# Substitutions in an antibody against a MerR regulator

The target is a DNA-binding MerR transcriptional regulator from Azospirillaceae.

Target sequence: MPDGAPVTAVEETYTISQLAEAFELTPRTIRYYEDEGLLTPRREGQQRVYTHRDWARLKLIMRGKRLGFTIAGIKDFLDLYEVGDAQVPQMRFLLKSARDRITTLEQQLRDVQQTLVDLKDIESLVVDHLAKKGALDV

Starting antibody Fv, numbered sequentially along each chain: VH: QVQLVQSGAEVKKPGSSVKVSCKASGYSSSEDDMNWVRQAPGQGLEWMGEIIPQVDGIYYNEKFKAKATITADKSTSTAYMELSSLRSEDTAVYYCARDDDERTGGMAYWGQGTTVTVSS VL: DIQMTQSPSSLSASVGDRVTITCRASQDIEDLLNWYQQKPGKAPKLLIYYAKKLASGVPSRFSGSGSGTDFTFTISSLQPEDIATYFCQQDDDYTWTFGGGTKVEIK

Folding the sequences together gives this model.
Amino acid sequence: MPDGAPVTAVEETYTISQLAEAFELTPRTIRYYEDEGLLTPRREGQQRVYTHRDWARLKLIMRGKRLGFTIAGIKDFLDLYEVGDAQVPQMRFLLKSARDRITTLEQQLRDVQQTLVDLKDIESLVVDHLAKKGALDV
Amino acid sequence: QVQLVQSGAEVKKPGSSVKVSCKASGYSSSEDDMNWVRQAPGQGLEWMGEIIPQVDGIYYNEKFKAKATITADKSTSTAYMELSSLRSEDTAVYYCARDDDERTGGMAYWGQGTTVTVSS
Amino acid sequence: DIQMTQSPSSLSASVGDRVTITCRASQDIEDLLNWYQQKPGKAPKLLIYYAKKLASGVPSRFSGSGSGTDFTFTISSLQPEDIATYFCQQDDDYTWTFGGGTKVEIK
Repeated sequence: MPDGAPVTAVEETYTISQLAEAFELTPRTIRYYEDEGLLTPRREGQQRVYTHRDWARLKLIMRGKRLGFTIAGIKDFLDLYEVGDAQVPQMRFLLKSARDRITTLEQQLRDVQQTLVDLKDIESLVVDHLAKKGALDV
Repeated sequence: QVQLVQSGAEVKKPGSSVKVSCKASGYSSSEDDMNWVRQAPGQGLEWMGEIIPQVDGIYYNEKFKAKATITADKSTSTAYMELSSLRSEDTAVYYCARDDDERTGGMAYWGQGTTVTVSS
Repeated sequence: DIQMTQSPSSLSASVGDRVTITCRASQDIEDLLNWYQQKPGKAPKLLIYYAKKLASGVPSRFSGSGSGTDFTFTISSLQPEDIATYFCQQDDDYTWTFGGGTKVEIK
């Protein structure tokens, strides 16, 4: 059994204001994530105490938001990373959602690229027209 | 710098409704929350509710949940609050307000206020 | 809801005086307290957030202190333009509540 007593590590904790400032959020947004079940901070009396686990979880929430997931999708996303208890039907739905987002973004990328090509063609035509009339400054 | 411009004063009869608008202009994010606060004549401030785009959420003060409906139109940067079934005690100045980019957790920017008067 | 008890309800002081306003929360709200100034006929203006941090552009004669349940707002040297009503506001609950206000006047 254990034989060497390690020095007791001090658990690093955060207040809601410290967490909010670090992530450039408001305390209200963090409490809303708690209400939705995305965060489950420890309570010491009436106060919420956030740990390194909560910090890491909030980082994943913010990543899910940037990827365009709904709150329900973010919850599934977090379950994949933390619990290890993968429900096959739930993970298949998450996979389909991710693929649909990828396809949408790839189409948007193609559309933006085509728009840029079209605008450059228009630019060339206008420059040529102005040059022929002696109205091009440079 | 955000500027919040509210719709003009309203005089309404009891039982009617009113919709107050609050348009944000200047350098603002479409993800900014918007709060609604009322101030009855000679009285203090009461928070009524907010819309929080970051979580797709709308929170109401329970006192006003049956009275007020908060919405927003991101394409025009305009928030709305509709008050229904108006009574004389709904006479007040209604403010919209939001935090600034430094995320103070308070209301750094305020509209000029919309006076709603309910009288027969 | 968290009840905010603000005192005094009004005060009169001379230009240059130190003015102190207190706010007590019905429960521990950590440092989640804001202070606002409201001049007659105008919208409120945020002065102090997180109990003690000055908002942008706010003169240094304004300060805040406290944590937990007891909070203090101070004007170190009262100026004529400081005639206003001052409110505290808690941000520890999703239902924000304000103190009753303190009307500050010049003698």

All structures and binding outcomes here are computational estimates, and none has been measured.

## Step 1

How does heavy R103P, in CDR-H3, affect the favourability of binding?

Prediction: It goes up. Arg103 lies against target Glu24 and Leu25 and hydrogen-bonds to the Glu24 backbone. Proline loses the bond but still touches both residues, and its ring may stiffen the loop in a useful shape. This variant becomes the parent, the design on which further substitutions are made.

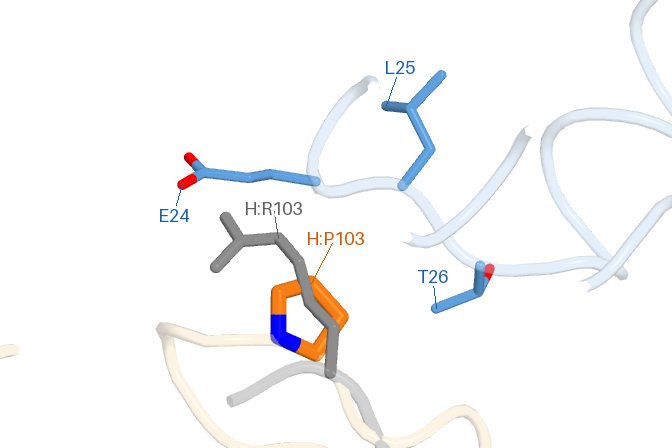
Heavy R103P beside target Glu24, Leu25 and Thr26, with the old side chain gray, the new one orange and target residues blue. These views use one predicted model apiece and draw its polar contacts as dashes; the description keeps to bonds found in a majority of the models.

## Step 2

Does heavy T104L, in CDR-H3, raise binding?

Prediction: It doesn't; it lowers it sharply. Thr104 has no stable target contact, and the leucine variant cannot be placed reliably on the target, so contacts don't explain the loss.

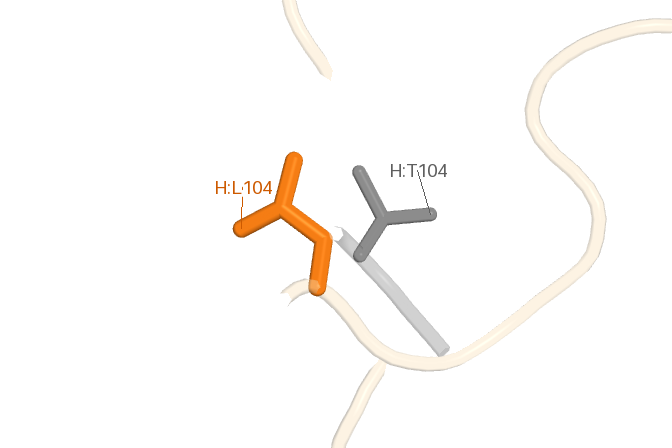
Heavy T104L, with no target residue near enough to draw.

## Step 3

Suppose someone swaps in heavy Q54R, light E30K and light D91Y. Is that an upgrade for binding?

Prediction: No, a downgrade. In the parent, the heavy Gln54 backbone hydrogen-bonds to target Lys65, light Glu30 rests against target Gln47, and light Asp91 forms salt bridges with target Arg28 and Arg31. The variant has no dependable modelled complex. Adding positive charge near these basic residues may be unfavourable, but no single substitution can be blamed.

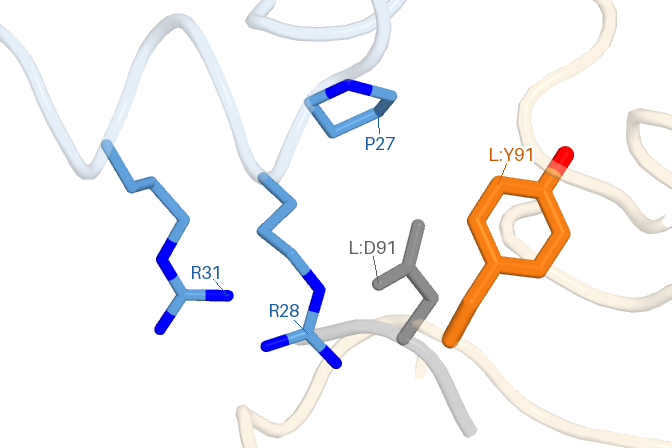
Light D91Y with target Pro27, Arg28 and Arg31.

## Step 4

Would light D31S, in CDR-L1, hurt the binder's grip?

Prediction: Yes, it would weaken greatly. Asp31 hydrogen-bonds to target Ser17, and with serine the binding position becomes uncertain. The shorter, uncharged side chain may be a poor replacement for the carboxylate.

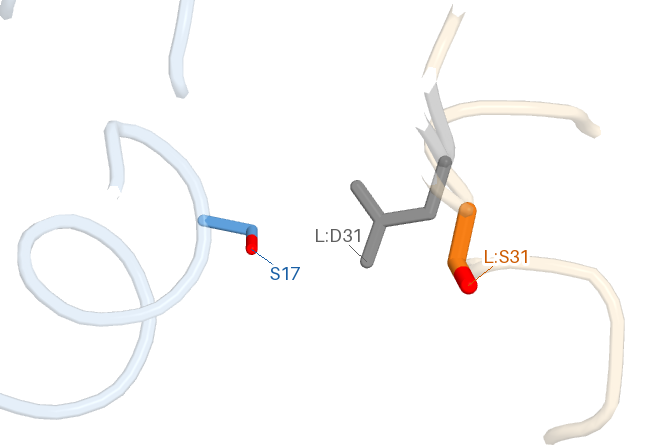
Light D31S with target Ser17.

## Step 5

Does light Y94D, in CDR-L3, disrupt association?

Prediction: No, association is promoted. Aspartate gives up tyrosine's contacts with target Tyr32 and the Arg31 backbone, keeps the backbone hydrogen bond to target Arg28, and adds a salt bridge to that arginine. Light Asp92 also pairs with target Arg48. These attractions seem to outweigh the nearby negative charge of target Asp35 and several lost heavy-chain contacts with Tyr32. This is the new parent.

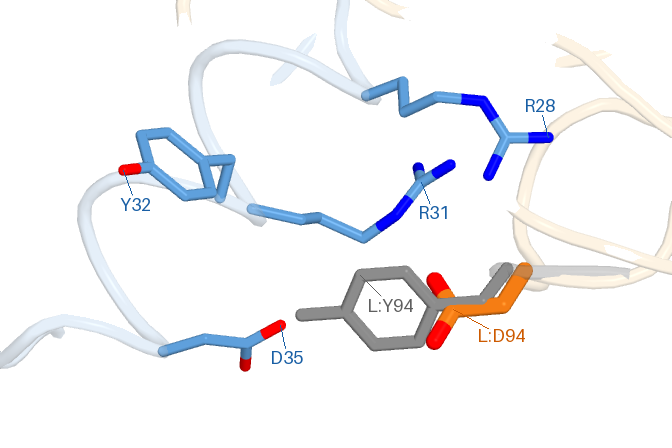
Light Y94D among target Arg28, Arg31, Tyr32 and Asp35.

## Step 6

Does heavy D33S, in CDR-H1, affect binding?

Prediction: It doesn't appear to. Neither side chain engages the target consistently, and losing the contact between light Asp28 and target Gln46 has no evident cost. The parent stays.

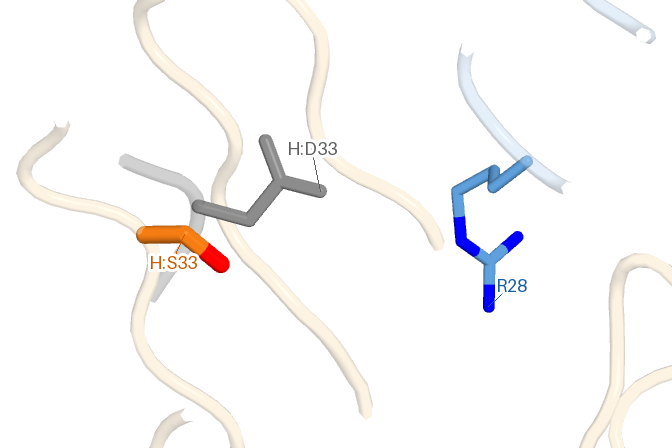
Heavy D33S near target Arg28.

## Step 7

What does light D94P do to the favourability of binding?

Prediction: It goes down. The backbone bond to target Arg28 survives, but the salt bridge does not, and heavy Tyr59 regaining target Tyr32 fails to compensate. Aspartate outperforms both tyrosine and proline here, which suggests that its charge matters.

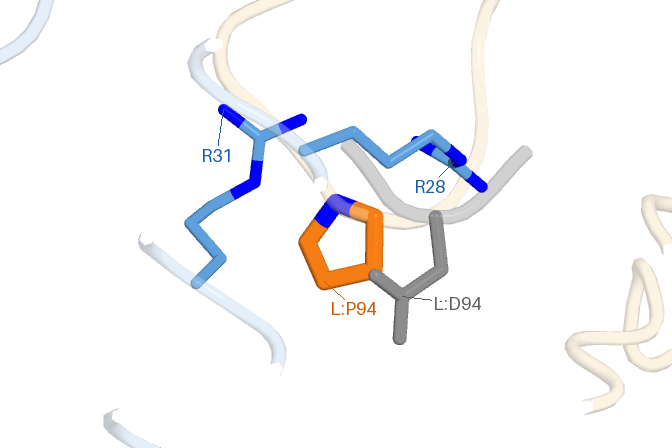
Light D94P with target Arg28 and Arg31.

## Step 8

Say whether light Q27S, in CDR-L1, raises binding.

Prediction: It doesn't; binding is flat. Gln27 only grazes target Gln46. Serine hydrogen-bonds to it, while light Asp28 loses touch with it, perhaps an even trade. The substitution is not kept.

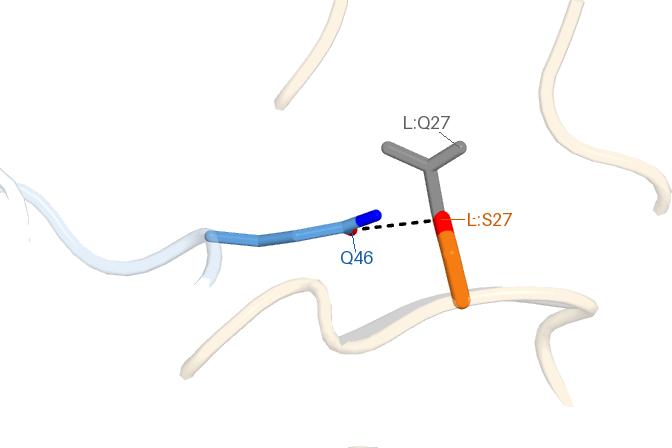
Light Q27S with target Gln46.

## Step 9

Would swapping in heavy G105P, in CDR-H3, be an upgrade?

Prediction: No, a downgrade. Glycine brushes target Pro27, and proline brushes Thr26 as well. Light Asp94 gains a salt bridge to target Arg31, but light Asp92 loses its own to target Arg48, and light Lys53 no longer lies against target Glu21. The loop may need a backbone shape that glycine allows and proline forbids.

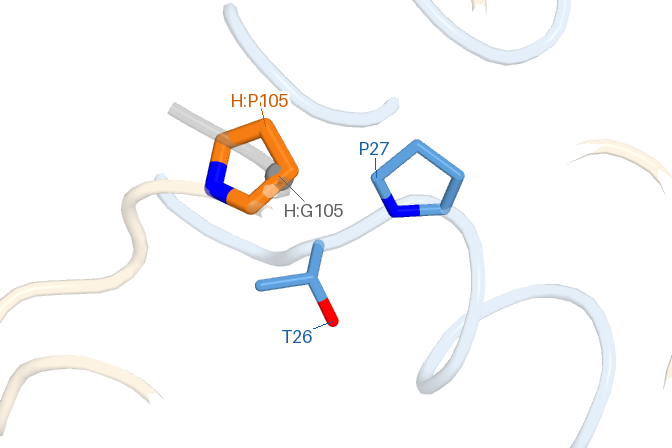
Heavy G105P beside target Thr26 and Pro27.

## Step 10

Would heavy P103H, light E30S and light D93W together hurt the binder's grip?

Prediction: Yes, it would weaken severely. In the parent, heavy Pro103 meets target Glu24 and Leu25, light Glu30 touches target Gln47 and hydrogen-bonds to the Arg48 backbone, and light Asp93 skims target Arg28 and Arg31. No trustworthy arrangement emerges for the variant. It loses the proline and two acids at once, so their effects cannot be separated.

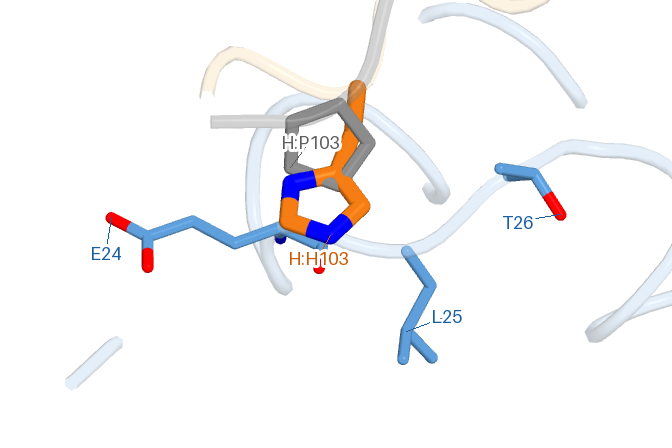
Heavy P103H with target Glu24, Leu25 and Thr26.

## Step 11

Does light Y50T, in CDR-L2, disrupt association?

Prediction: Yes, badly. The tyrosine ring spans target Ser17, Glu21 and Pro27, whereas threonine scarcely reaches Ser17. The salt bridge between light Asp92 and target Arg48 also disappears. A small side chain apparently cannot cover this surface.

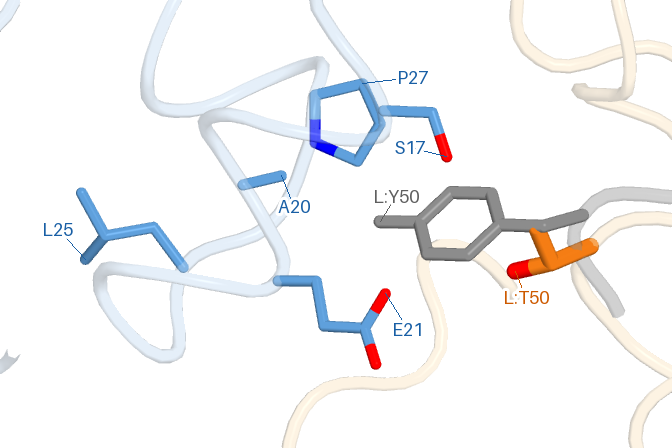
Light Y50T among target Ser17, Ala20, Glu21, Leu25 and Pro27.

## Step 12

Does light L32V, in CDR-L1, affect binding?

Prediction: It seems to: binding weakens. Leucine touches target Ile16 and Pro27, while valine reaches only Pro27, so this nonpolar patch probably needs the extra length. Salt bridges from light Asp92 to target Arg48 and light Asp94 to target Arg28 are lost too.

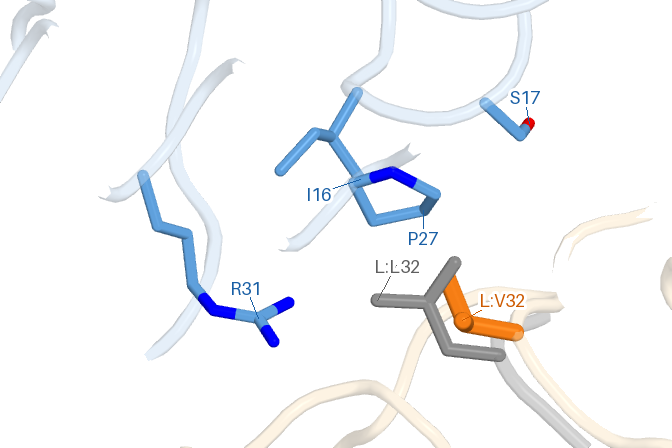
Light L32V with target Ile16, Ser17, Pro27 and Arg31.

## Step 13

How do heavy I52L, V55Y and G57K, all in CDR-H2, affect the favourability of binding?

Prediction: It goes up. Leu52 keeps isoleucine's contact with target Arg28. Val55 touches only target Tyr32, whereas Tyr55 nestles against Tyr32, Tyr33 and Ile71 and hydrogen-bonds to Tyr33 and Lys65. Lys57 reaches Tyr32, which glycine does not, and heavy Gln54 gains a hydrogen bond to Lys65. A ring with a hydroxyl suits this partly aromatic, partly polar surface, but the gain can be credited only to the three together. All pass into the new parent.

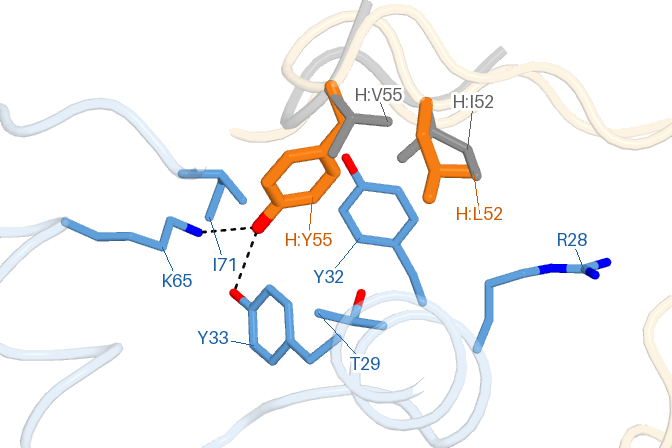
Heavy V55Y and I52L with target Arg28, Tyr32, Tyr33, Lys65 and Ile71.

## Step 14

Does heavy P53L, in CDR-H2, raise binding?

Prediction: It doesn't; binding is flat. Neither residue makes a lasting target contact, which may explain the tolerance. Proline stays.

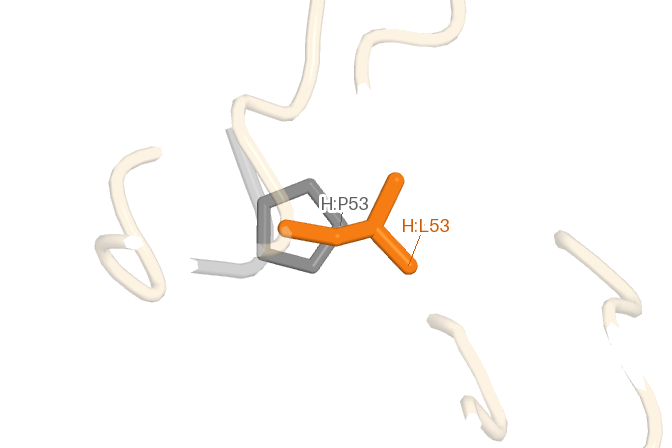
Heavy P53L, with no target residue within drawing range.

## Step 15

Suppose someone swaps in light D93T, in CDR-L3. Is that an upgrade?

Prediction: No, more of a wash. Asp93 makes only glancing contact with target Arg28 and Arg31, and Thr93 bonds to Arg31 through its backbone. The charge here seems dispensable, though the parent is retained.

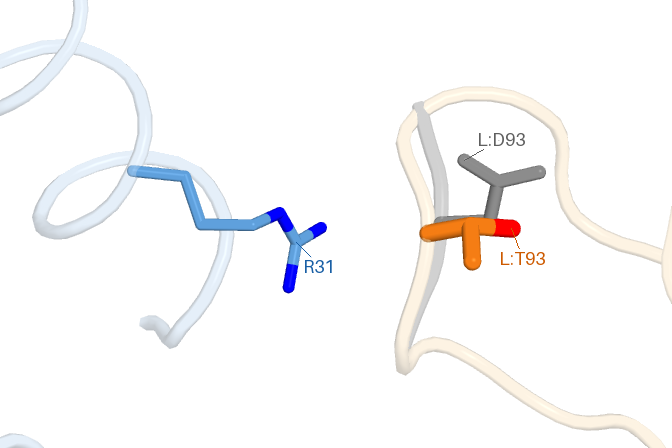
Light D93T with target Arg31.

## Step 16

Would heavy E102K, in CDR-H3, hurt the binder's grip?

Prediction: No, binding should hold steady. Glutamate has no regular partner on the target, and lysine just brushes target Glu24 without forming a salt bridge. The substitution is not carried forward.

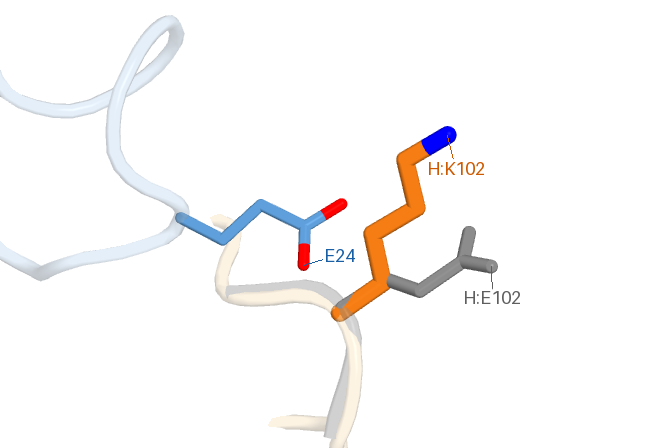
Heavy E102K near target Glu24.

## Step 17

Do heavy T104L, light K53R and light D92Y together disrupt association?

Prediction: Yes, association is disrupted. Heavy Leu104 takes over target Glu24 and Leu25 from Pro103. Light Arg53 keeps lysine's salt bridge to target Glu21 but not its close packing. Light Tyr92 meets target Ile16, where aspartate only grazed Arg31, and light Glu30 shifts from target Gln47 to Thr15 and Ser17. T104L is a suspect, given step 2, but the other substitutions may contribute.

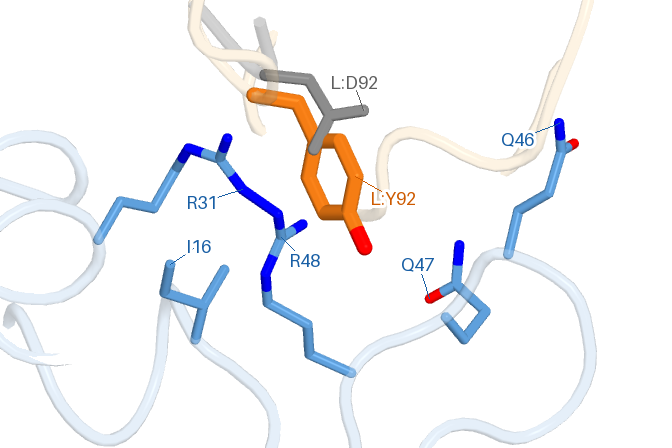
Light D92Y among target Ile16, Arg31, Gln46, Gln47 and Arg48.

## What this target wants

The best design comes from step 13 and carries heavy I52L, V55Y, G57K and R103P with light Y94D. It is predicted to bind far better than the start, with moderate confidence in its modelled interface.

Final sequence: VH: QVQLVQSGAEVKKPGSSVKVSCKASGYSSSEDDMNWVRQAPGQGLEWMGEILPQYDKIYYNEKFKAKATITADKSTSTAYMELSSLRSEDTAVYYCARDDDEPTGGMAYWGQGTTVTVSS VL: DIQMTQSPSSLSASVGDRVTITCRASQDIEDLLNWYQQKPGKAPKLLIYYAKKLASGVPSRFSGSGSGTDFTFTISSLQPEDIATYFCQQDDDDTWTFGGGTKVEIK

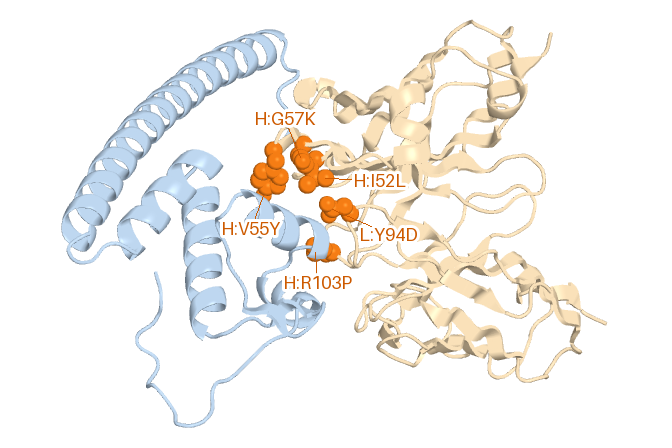
The final complex, with the target pale blue, the binder pale orange and side chains that differ from the start as orange spheres.

Around target Arg28 and Arg31, the predictions favor acidic partners. In the final model, heavy Glu50 pairs with Arg28 and light Asp94 with Arg31, while heavy Leu52, heavy Tyr59 and light Trp96 lie against Arg28.

Near target Ile16, Ser17 and Pro27, they favor an aromatic ring at light 50, leucine's reach at light 32 and aspartate at light 31, with light Lys53 pairing with target Glu21. Proline at heavy 103 suits target Glu24 and Leu25. Toward target Tyr32, Tyr33 and Ile71, they favor heavy Tyr55 and Lys57, tested only as a set with Leu52.

They disfavor shrinking light 31, 32 or 50, proline at light 94 or heavy 105, and leucine at heavy 104. Both combinations that replace light Glu30 and a CDR-L3 aspartate, alongside a heavy-chain substitution, also fare poorly. The single substitutions tried at heavy 33, 53 and 102 and light 27 and 93 leave predicted binding about the same.